# Building a Nanobody Interface on a Bacterial Hpt Domain

A phenylalanine on a helical face of the target is the landmark of this site: a greasy, aromatic patch in mostly polar surroundings. The target is an Hpt domain-containing protein from *Xylella fastidiosa*; Hpt domains typically pass phosphoryl groups along bacterial signalling pathways. The binder is a nanobody. All structures and binding outcomes described here are computed, not measured.

Target sequence: MFKGDAAKLVTQLQESVARQQANLLSQAADTLKSSSANVGALALSDAARRIESAAHSGDTKLADTMVALLFTEYERVKSAWGLKIAHRSSTE

Starting nanobody sequence: QVQLQESGGGLVQAGGSLRLSCAASGNIFSEYLMGWYRQAPGKEREFVAAITRGGNAGYADSVKGRFTISRDNAKNTVYLQMNSLKPEDTAVYYCASGGNDYWGQGTQVTVSS

Predicted starting complex, target first:
């Protein structure tokens, strides 16, 4: 659930930054902030919070910088979840 | 139709350098984050680096300071400069779009000690 929803939200974040769509960016960032916090991915949640803040201030260039950092955190979370899955079952 | 084609892999001694290229065809490139991933035999595919449309980059901890991702939006090409290579960097390297909807075929990098 979280992994599929997060992948969609990360895609929406990068598209919204590329297209300078501040309202969509803010909404996707807010959702990812909350869903990341709910699963304990706090660094990812903080990165999403910073993107939401940049979107509210209209600073889309800062938001682009933060998307790179967010994507790195997202990949770190995916790797951590994949490791846990591999210890129990690698594919299911 | 979108296609990604990696090149620049090969055999190199530890401490050496390689530069990978990823050429994109089609119309996906200029607005999206692009990334490099790698997969060693018997391991899960892992993230290496990503670069946004605006040129901002992020790196996995294992490669930070040694690898540099860059892009040329006019040529629809992403690069990965790999310096100070280690045997642990041996893998097939894949280029992918940020949503992971599009992947290249991979290029082999082998680092010998």
């Amino acid at each position: 659930m979280f992994k599929g929803d997060a992948a969609k939200l990360v895609t929406q974040l990068q598209e919204s930054v590329a297209r300078q769509q501040a309202n969509l960016l803010s909404q996707a960032a807010d959702t990812l902030k909350s869903s990341s916090a709910n699963v304990g991915a706090l660094a990812l949640s903080d990165a999403a919070r910073r993107i939401e803040s940049a979107a509210h201030s209209g600073d889309t260039k800062l938001a682009d910088t933060m998307v790179a950092l967010l994507f790195t955190e997202y990949e770190r979370v995916k790797s951590a979840w994949g490791l846990k899955i591999a210890h129990r079952s690698s594919t299911e | 139709q979108v296609q990604l084609q990696e090149s620049g892999g090969g055999l190199v001694q530890a401490g050496g350098s390689l530069r990978l290229s990823c050429a994109a065809s089609g119309n996906i490139f200029s607005e999206y984050l692009m990334g490099w991933y790698r997969q060693a035999p018997g391991k899960e595919r892992e993230f290496v680096a990503a670069i946004t449309r605006g040129g901002n980059a992020g790196y996995a901890d294992s490669v930070k300071g040694r690898f540099t991702i860059s892009r040329d939006n006019a040529k629809n090409t992403v690069y990965l400069q790999m310096n100070s290579l280690k045997p642990e960097d041996t893998a097939v390297y894949y280029c992918a779009s940020g949503g992971n909807d599009y992947w290249g075929q991979g290029t082999q990098v082998t680092v010998s000690s």

Residues are numbered sequentially along each chain, not by an antibody scheme. The landmark is the target's F71. Around it lie the target's Q14, V67, A68 and T72, with acidic D64 and E75 and basic R19 and R76 nearby. In the starting model, the binder's L33 (CDR1) and F47 (framework) pack against F71. The binder's T52 and N56 (both CDR2) hydrogen-bond to the target's D64, its Y37 does the same with E75, and its E31 and D61 form salt bridges with R19 and R76. Each step below tests substitutions on the current lead, which at first is this starting design.

1. The binding call for L to Y at position 33 (CDR1), A to V at position 57 (CDR2) and N to S at position 100 (CDR3) is a large predicted loss, so the current lead stays. In the lead, the binder's L33 packs on the target's F71 and its backbone hydrogen-bonds to Q14, while A57 and N100 make only light contact. The variant has no reliable modelled placement, so its new contacts cannot be read. Tyrosine's extra bulk and polarity may suit the position poorly, but the three substitutions are not separated.

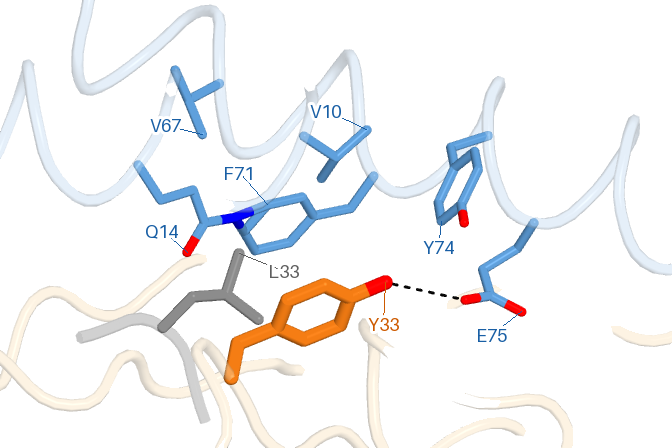
Close-up of L33Y, with the old side chain in gray, the new one in orange and target residues V10, Q14, V67, F71, Y74 and E75 in blue. Throughout, dashed lines are the polar contacts of just the one model drawn; the text goes by what most predictions agree on, which may be fewer bonds.

2. Y to T at position 59 (CDR2) and G to L at position 98 (CDR3) in the binder are together predicted to strengthen binding, and both carry forward. Position 59 only grazes the target's T72 before and after. Position 98 changes more: glycine has no side chain and touches Q14 and F71 lightly, whereas leucine packs on F71. Added nonpolar contact with an aromatic ring is a plausible reason for the gain, though the pair was tested together.

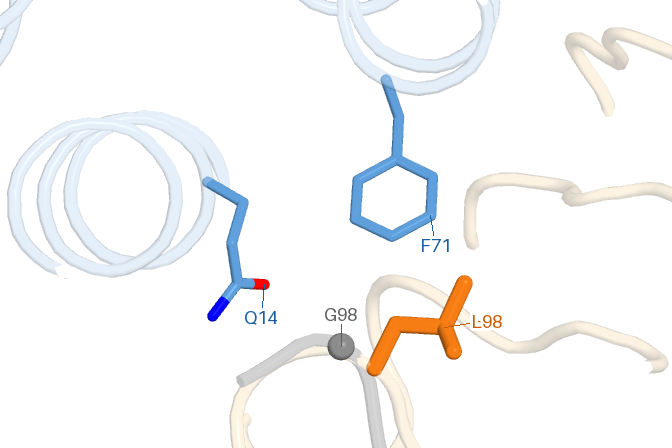
Close-up of G98L beside target residues Q14 and F71.

3. With L to E at position 33, G to A at position 54 and N to P at position 56, binding is predicted to weaken greatly, and the current lead stays. In the lead, L33 packs on the target's V67 and F71, G54 lightly touches D64, and N56 hydrogen-bonds to D64 and packs on T65. The variant yields no dependable pose. A likely problem is the charge of glutamate where leucine met nonpolar residues; proline also lacks asparagine's polar side chain. The shares of blame remain unknown.

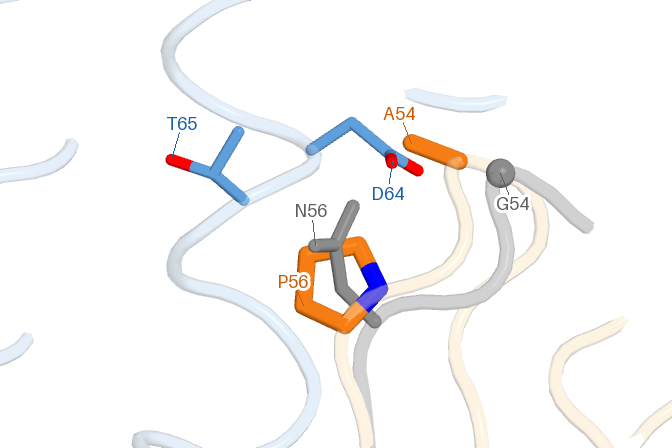
Close-up of N56P and G54A, laid onto the earlier design's pose, with target residues D64 and T65.

4. Following T to W at position 59 and L to I at position 98, the modelled complex shows impaired binding, and the current lead is kept. The binder's W59 still only brushes the target's T72, and I98 still packs on F71. Elsewhere, L33 gains packing on Q14 while F47 loses its packing on T72. These small changes do not clearly explain the result. Tryptophan's size brings no added contact, and isoleucine keeps the nonpolar character of leucine in a different shape.

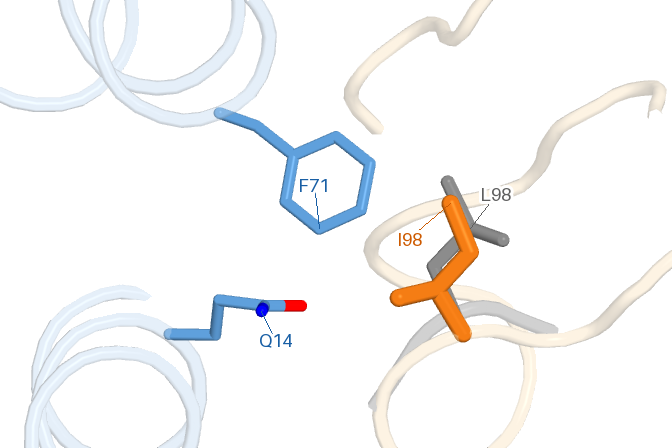
Close-up of L98I beside target residues Q14 and F71.

5. The binding call for Y to F at position 32 (CDR1) and N to L at position 56 is a large predicted loss; the current lead stays. In the lead, the binder's Y32 packs on the target's Q14, V17, A18 and D64 and hydrogen-bonds to D64. N56 also hydrogen-bonds to D64. Both replacements remove a polar group, so losing hydrogen bonds to the acidic D64 is a reasonable inference. The variant's placement is too uncertain to show it directly.

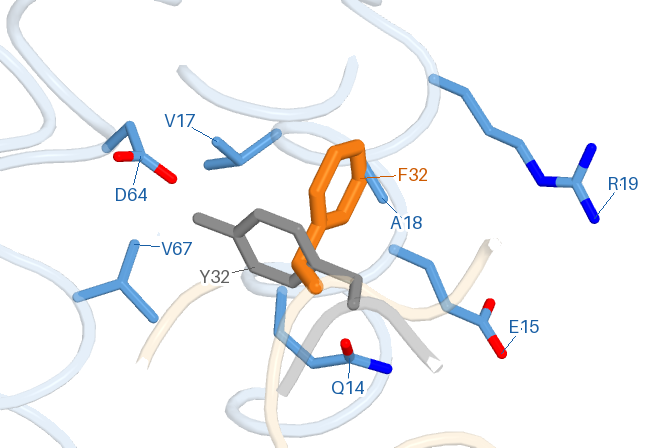
Close-up of Y32F, laid onto the earlier design's pose, with target residues Q14, E15, V17, A18, R19, D64 and V67.

6. L to Y at position 33, T to S at position 52 and R to K at position 53 in the binder are together predicted to weaken binding greatly, and none is kept. Y33 now packs on the target's Q14, D64, V67 and A68, and its side chain hydrogen-bonds to the backbone of D64. S52 keeps the hydrogen bond to D64 but loses packing on D64 and V67, and K53 loses R53's light touch on A18. The pose shifts, and Y32, F47 and N56 each lose packing. The larger tyrosine may gain its own contacts at the expense of its neighbors'.

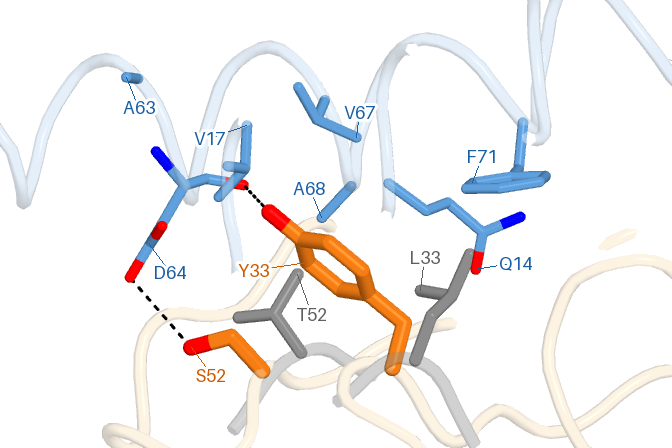
Close-up of L33Y and T52S beside target residues Q14, V17, A63, D64, V67, A68 and F71.

7. With Y to M at position 32 and G to S at position 99 (CDR3), binding is predicted to fall by a large margin, and the current lead stays. M32 merely grazes the target's Q14, whereas Y32 packed on four residues and hydrogen-bonded to D64. S99 touches only T11, where G99 had touched T11 and Q14. The pose moves, and L33 gains packing on Q14. Methionine is nonpolar and cannot replace tyrosine's hydrogen bond, a likely contributor to the loss.

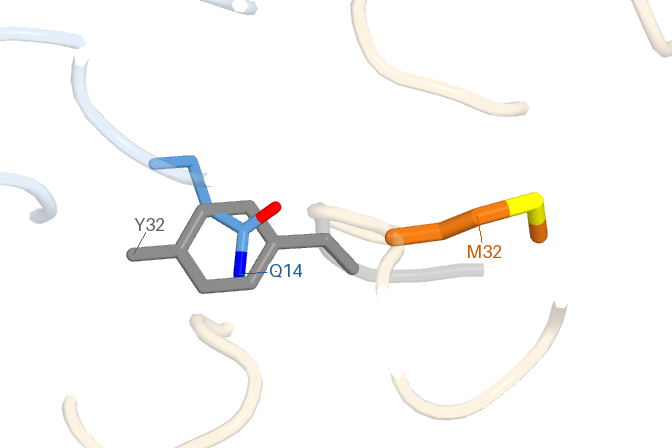
Close-up of Y32M, with the old binder laid onto the new pose, beside target residue Q14.

8. Following Y to G at position 32 and A to G at position 50 (CDR2), the modelled complex shows greatly impaired binding, and the current lead remains. G32 only skims the target's Q14, and G50 loses A50's light contacts with A68 and F71. The pose shifts; L33 gains packing on Q14, but F47 loses T72. Glycine removes the entire tyrosine side chain, the larger of the two contact losses and probably the more costly.

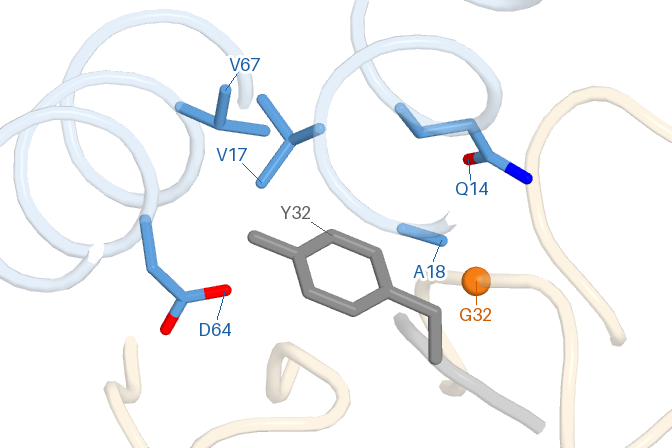
Close-up of Y32G beside target residues Q14, V17, A18, D64 and V67.

9. The binding call for F to P at position 29 (CDR1) and L to N at position 98 is a predicted loss, so the current lead stays. The binder's F29 packs on the target's A18 and R19; P29 has no steady contact. N98 gives up packing on F71 for light touches on T11, Q14 and E15. Y32 also loses packing on Q14 and V17 and its hydrogen bond to D64. Replacing nonpolar leucine with polar asparagine beside an aromatic ring likely hurts, but the proline may matter as much.

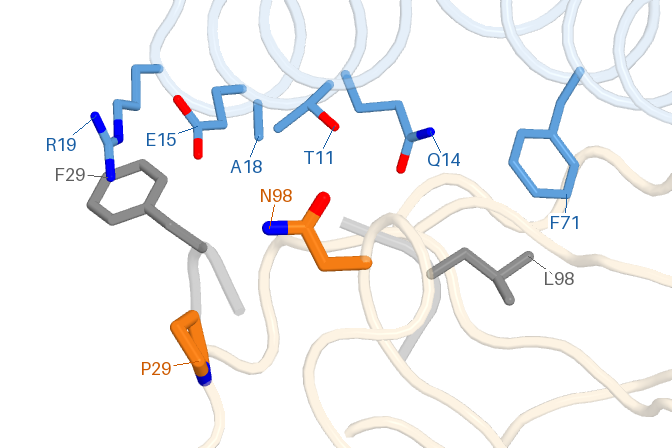
Close-up of L98N and F29P beside target residues T11, Q14, E15, A18, R19 and F71.

10. L to Y at position 33 and G to M at position 58 (CDR2) in the binder are together predicted to weaken binding greatly, and the current lead stays. Y33 packs on the target's Q14, V67, A68 and F71 and hydrogen-bonds to D64; M58 packs on T65. The binder's D101 even gains a salt bridge with K78. Yet the pose shifts, Y37 loses its hydrogen bond to E75, and F47 loses packing on F71 and E75. The added bulk may disturb the framework contacts.

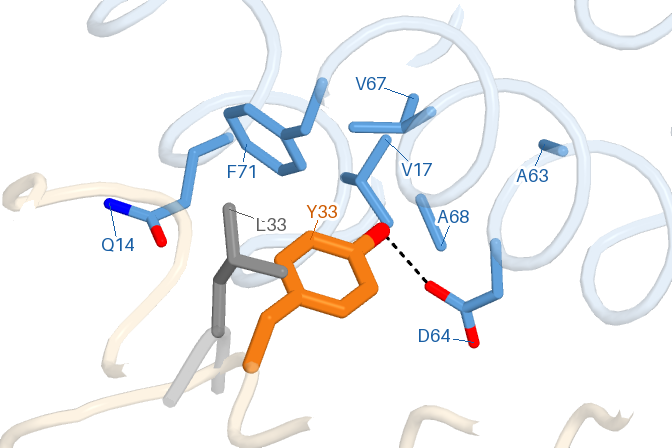
Close-up of L33Y beside target residues Q14, V17, A63, D64, V67, A68 and F71.

11. With L to F at position 33 and G to L at position 58, binding is predicted to weaken by a large margin, leaving the current lead in place. F33 packs on the target's Q14, V17, D64, V67 and F71, and L58 packs on A68. But the pose shifts, T52 loses its hydrogen bond to D64, and N56 loses packing on T65. Again, extra bulk may cost more in displaced neighbors than it earns in local contact.

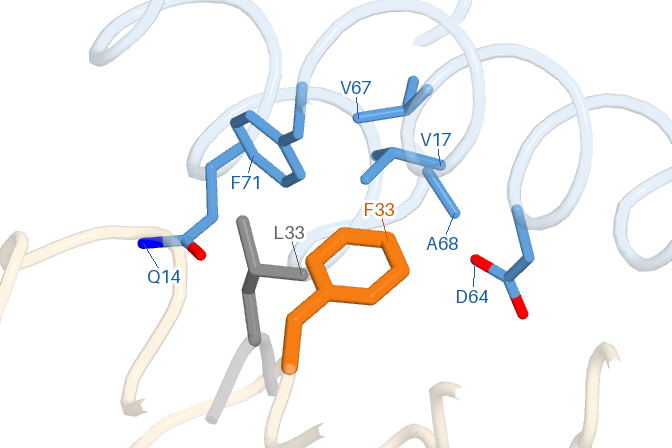
Close-up of L33F beside target residues Q14, V17, D64, V67, A68 and F71.

12. Following F to L at position 29 and N to H at position 56, the modelled complex shows improved binding, and both substitutions join the current lead. L29 keeps packing on the target's R19 but loses A18. H56 packs on D64 and T65, replacing N56's hydrogen bond to D64 and packing on T65, while T52 loses packing on D64. The contact list does not grow overall, so it leaves the gain unexplained, and the pair cannot be separated.

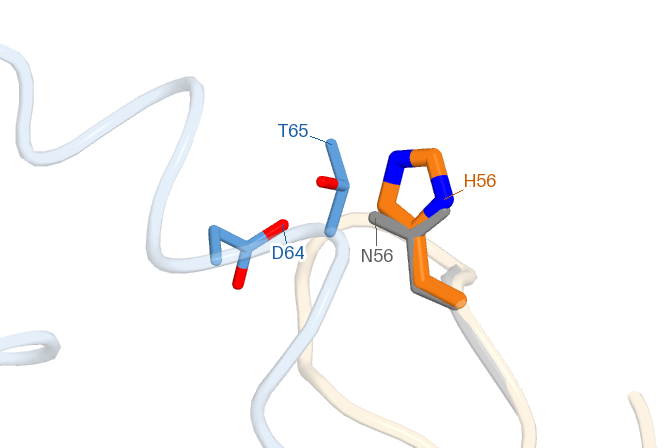
Close-up of N56H beside target residues D64 and T65.

13. The binding call for T to S at position 52 and G to P at position 54 is a large predicted loss, and the current lead stays. T52 hydrogen-bonds to the target's D64 and packs on V67; S52 only grazes D64. P54 gains packing on D64, and L33 gains packing on A68. Serine lacks threonine's methyl group, which may explain the lost packing on V67, but proline's rigidity could also contribute.

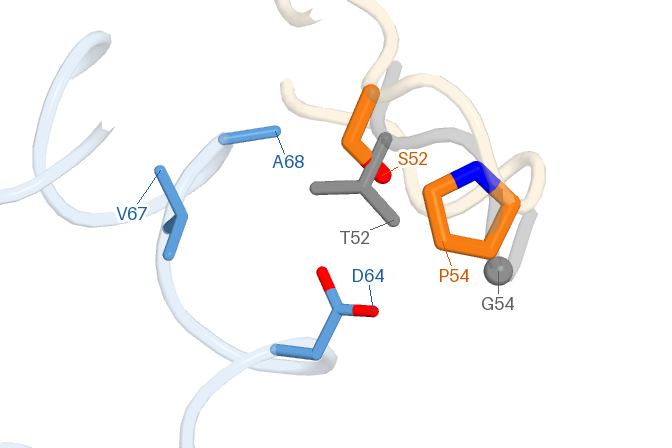
Close-up of T52S and G54P beside target residues D64, V67 and A68.

14. L to F at position 29, G to T at position 99 and N to G at position 100 in the binder are together predicted to strengthen binding, and all three carry forward. F29 again packs on the target's A18 as well as R19. T99 packs on Q14 and hydrogen-bonds to it through both side chain and backbone, where G99 made only light contact. Position 100 has no steady contact either way. The new polar contacts with Q14 are a plausible source of the gain, alongside the restored aromatic ring.

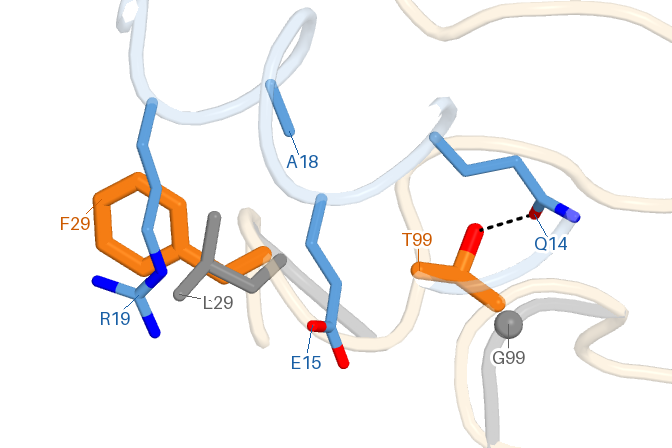
Close-up of G99T and L29F beside target residues Q14, E15, A18 and R19.

15. With F to Y at position 29, G to L at position 58 and T to S at position 99, binding is predicted to weaken greatly, and the current lead stays. In the lead, F29 packs on the target's A18 and R19, G58 lightly touches A68 and T72, and T99 holds Q14 with packing and hydrogen bonds. The variant has no trustworthy placement, so the contacts cannot show which substitution is responsible.

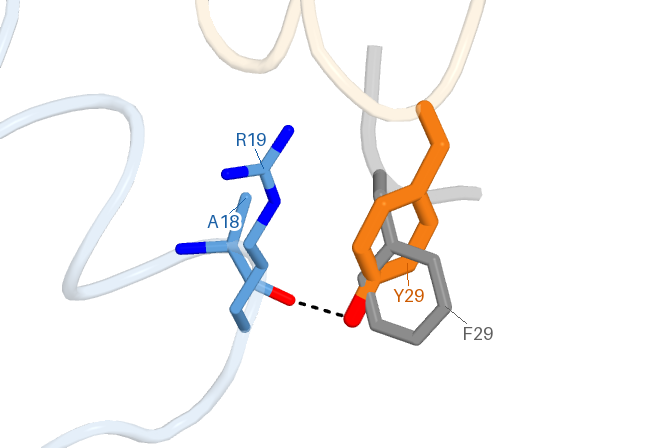
Close-up of F29Y beside target residues A18 and R19.

16. Following F to Y at position 29, Y to I at position 32 and A to T at position 57, the modelled complex shows greatly impaired binding; the current lead is unchanged. Y29 loses steady contact, and I32 only grazes the target's Q14, giving up broad packing and the hydrogen bond to D64. T57 still just touches A68. T52 gains packing on A68 but loses its hydrogen bond to D64, and T99 loses a hydrogen bond to Q14. Isoleucine's lack of a polar group probably contributes.

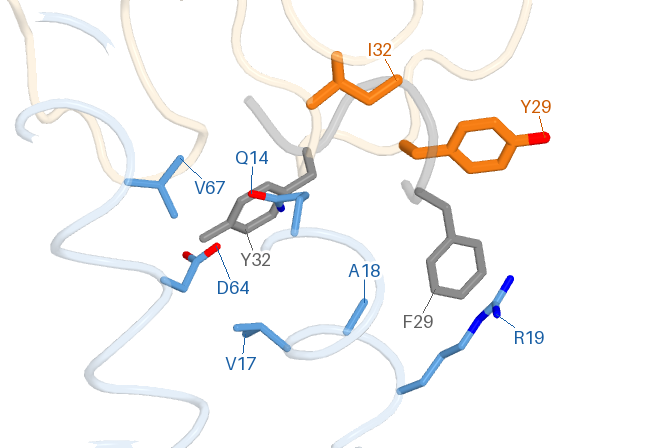
Close-up of Y32I and F29Y beside target residues Q14, V17, A18, R19, D64 and V67.

17. The binding call for F to N at position 29, A to I at position 50 and T to L at position 52 is a large predicted loss, so the current lead stays. The binder's F29 packs on the target's A18 and R19, A50 lightly touches A68 and F71, and T52 hydrogen-bonds to D64 and packs on V67. No reliable pose replaces these contacts. Leucine cannot make threonine's side-chain hydrogen bond, one likely cost among three untested separately.

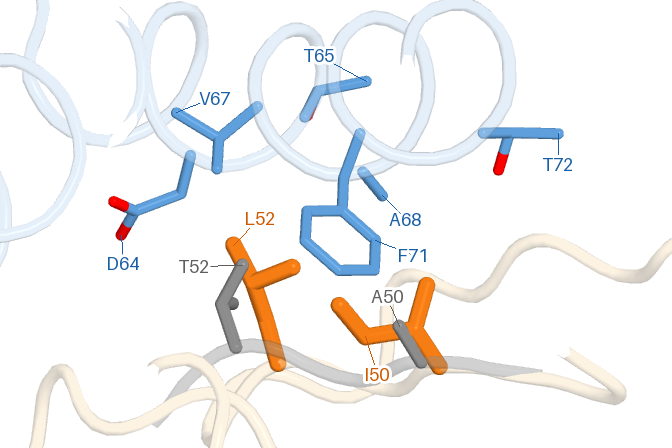
Close-up of T52L and A50I beside target residues D64, T65, V67, A68, F71 and T72.

The best design overall is the lead from step 14, predicted to bind far better than the start. It differs from the start by N56H, Y59T, G98L, G99T and N100G; position 29 is back to its original phenylalanine.

Final nanobody sequence: QVQLQESGGGLVQAGGSLRLSCAASGNIFSEYLMGWYRQAPGKEREFVAAITRGGHAGTADSVKGRFTISRDNAKNTVYLQMNSLKPEDTAVYYCASLTGDYWGQGTQVTVSS

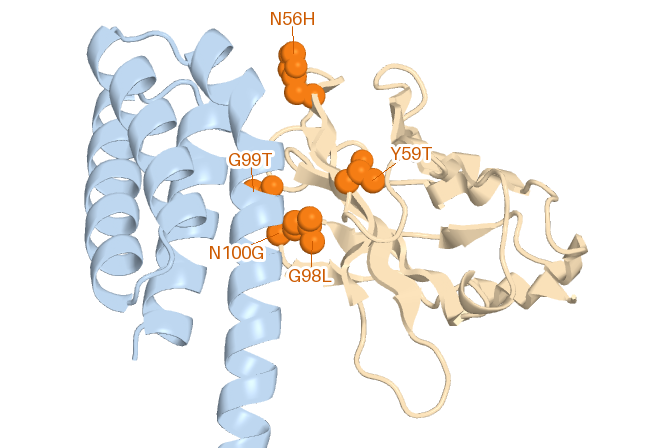
The whole final complex, with the target in pale blue, the binder in pale orange and the side chains that differ from the start as orange spheres.

What this target wants, as far as the predictions go, is a nonpolar center with polar anchors around it. Around the target's F71, they favor leucine at binder positions 33 and 98, with F47 alongside. Tyrosine, phenylalanine and glutamate at 33 all appear in losing combinations, even when the larger rings gain contacts; at 98, isoleucine and asparagine do too.

Near the target's D64, the predictions favor tyrosine at 32, which combines broad packing with a hydrogen bond; phenylalanine, methionine, glycine and isoleucine all accompany large losses. Threonine at 52 also looks worth keeping over serine or leucine. Histidine at 56 is favored, though its gain came with another substitution. At 99, threonine suits the target's Q14, while serine fared poorly in company. At 29, phenylalanine is the safest choice beside A18 and R19: leucine was tolerated in one gain, but proline, asparagine and tyrosine accompanied losses. The framework residues Y37 and D61 complete the interface, paired with the target's E75 and R76.

The main thing to avoid is judging a substitution by its own new contacts alone. Larger side chains at 33 and 58 gained contacts in several models whose poses shifted and whose predicted binding fell. Because every step combined substitutions, these remain preferences to test, not isolated effects.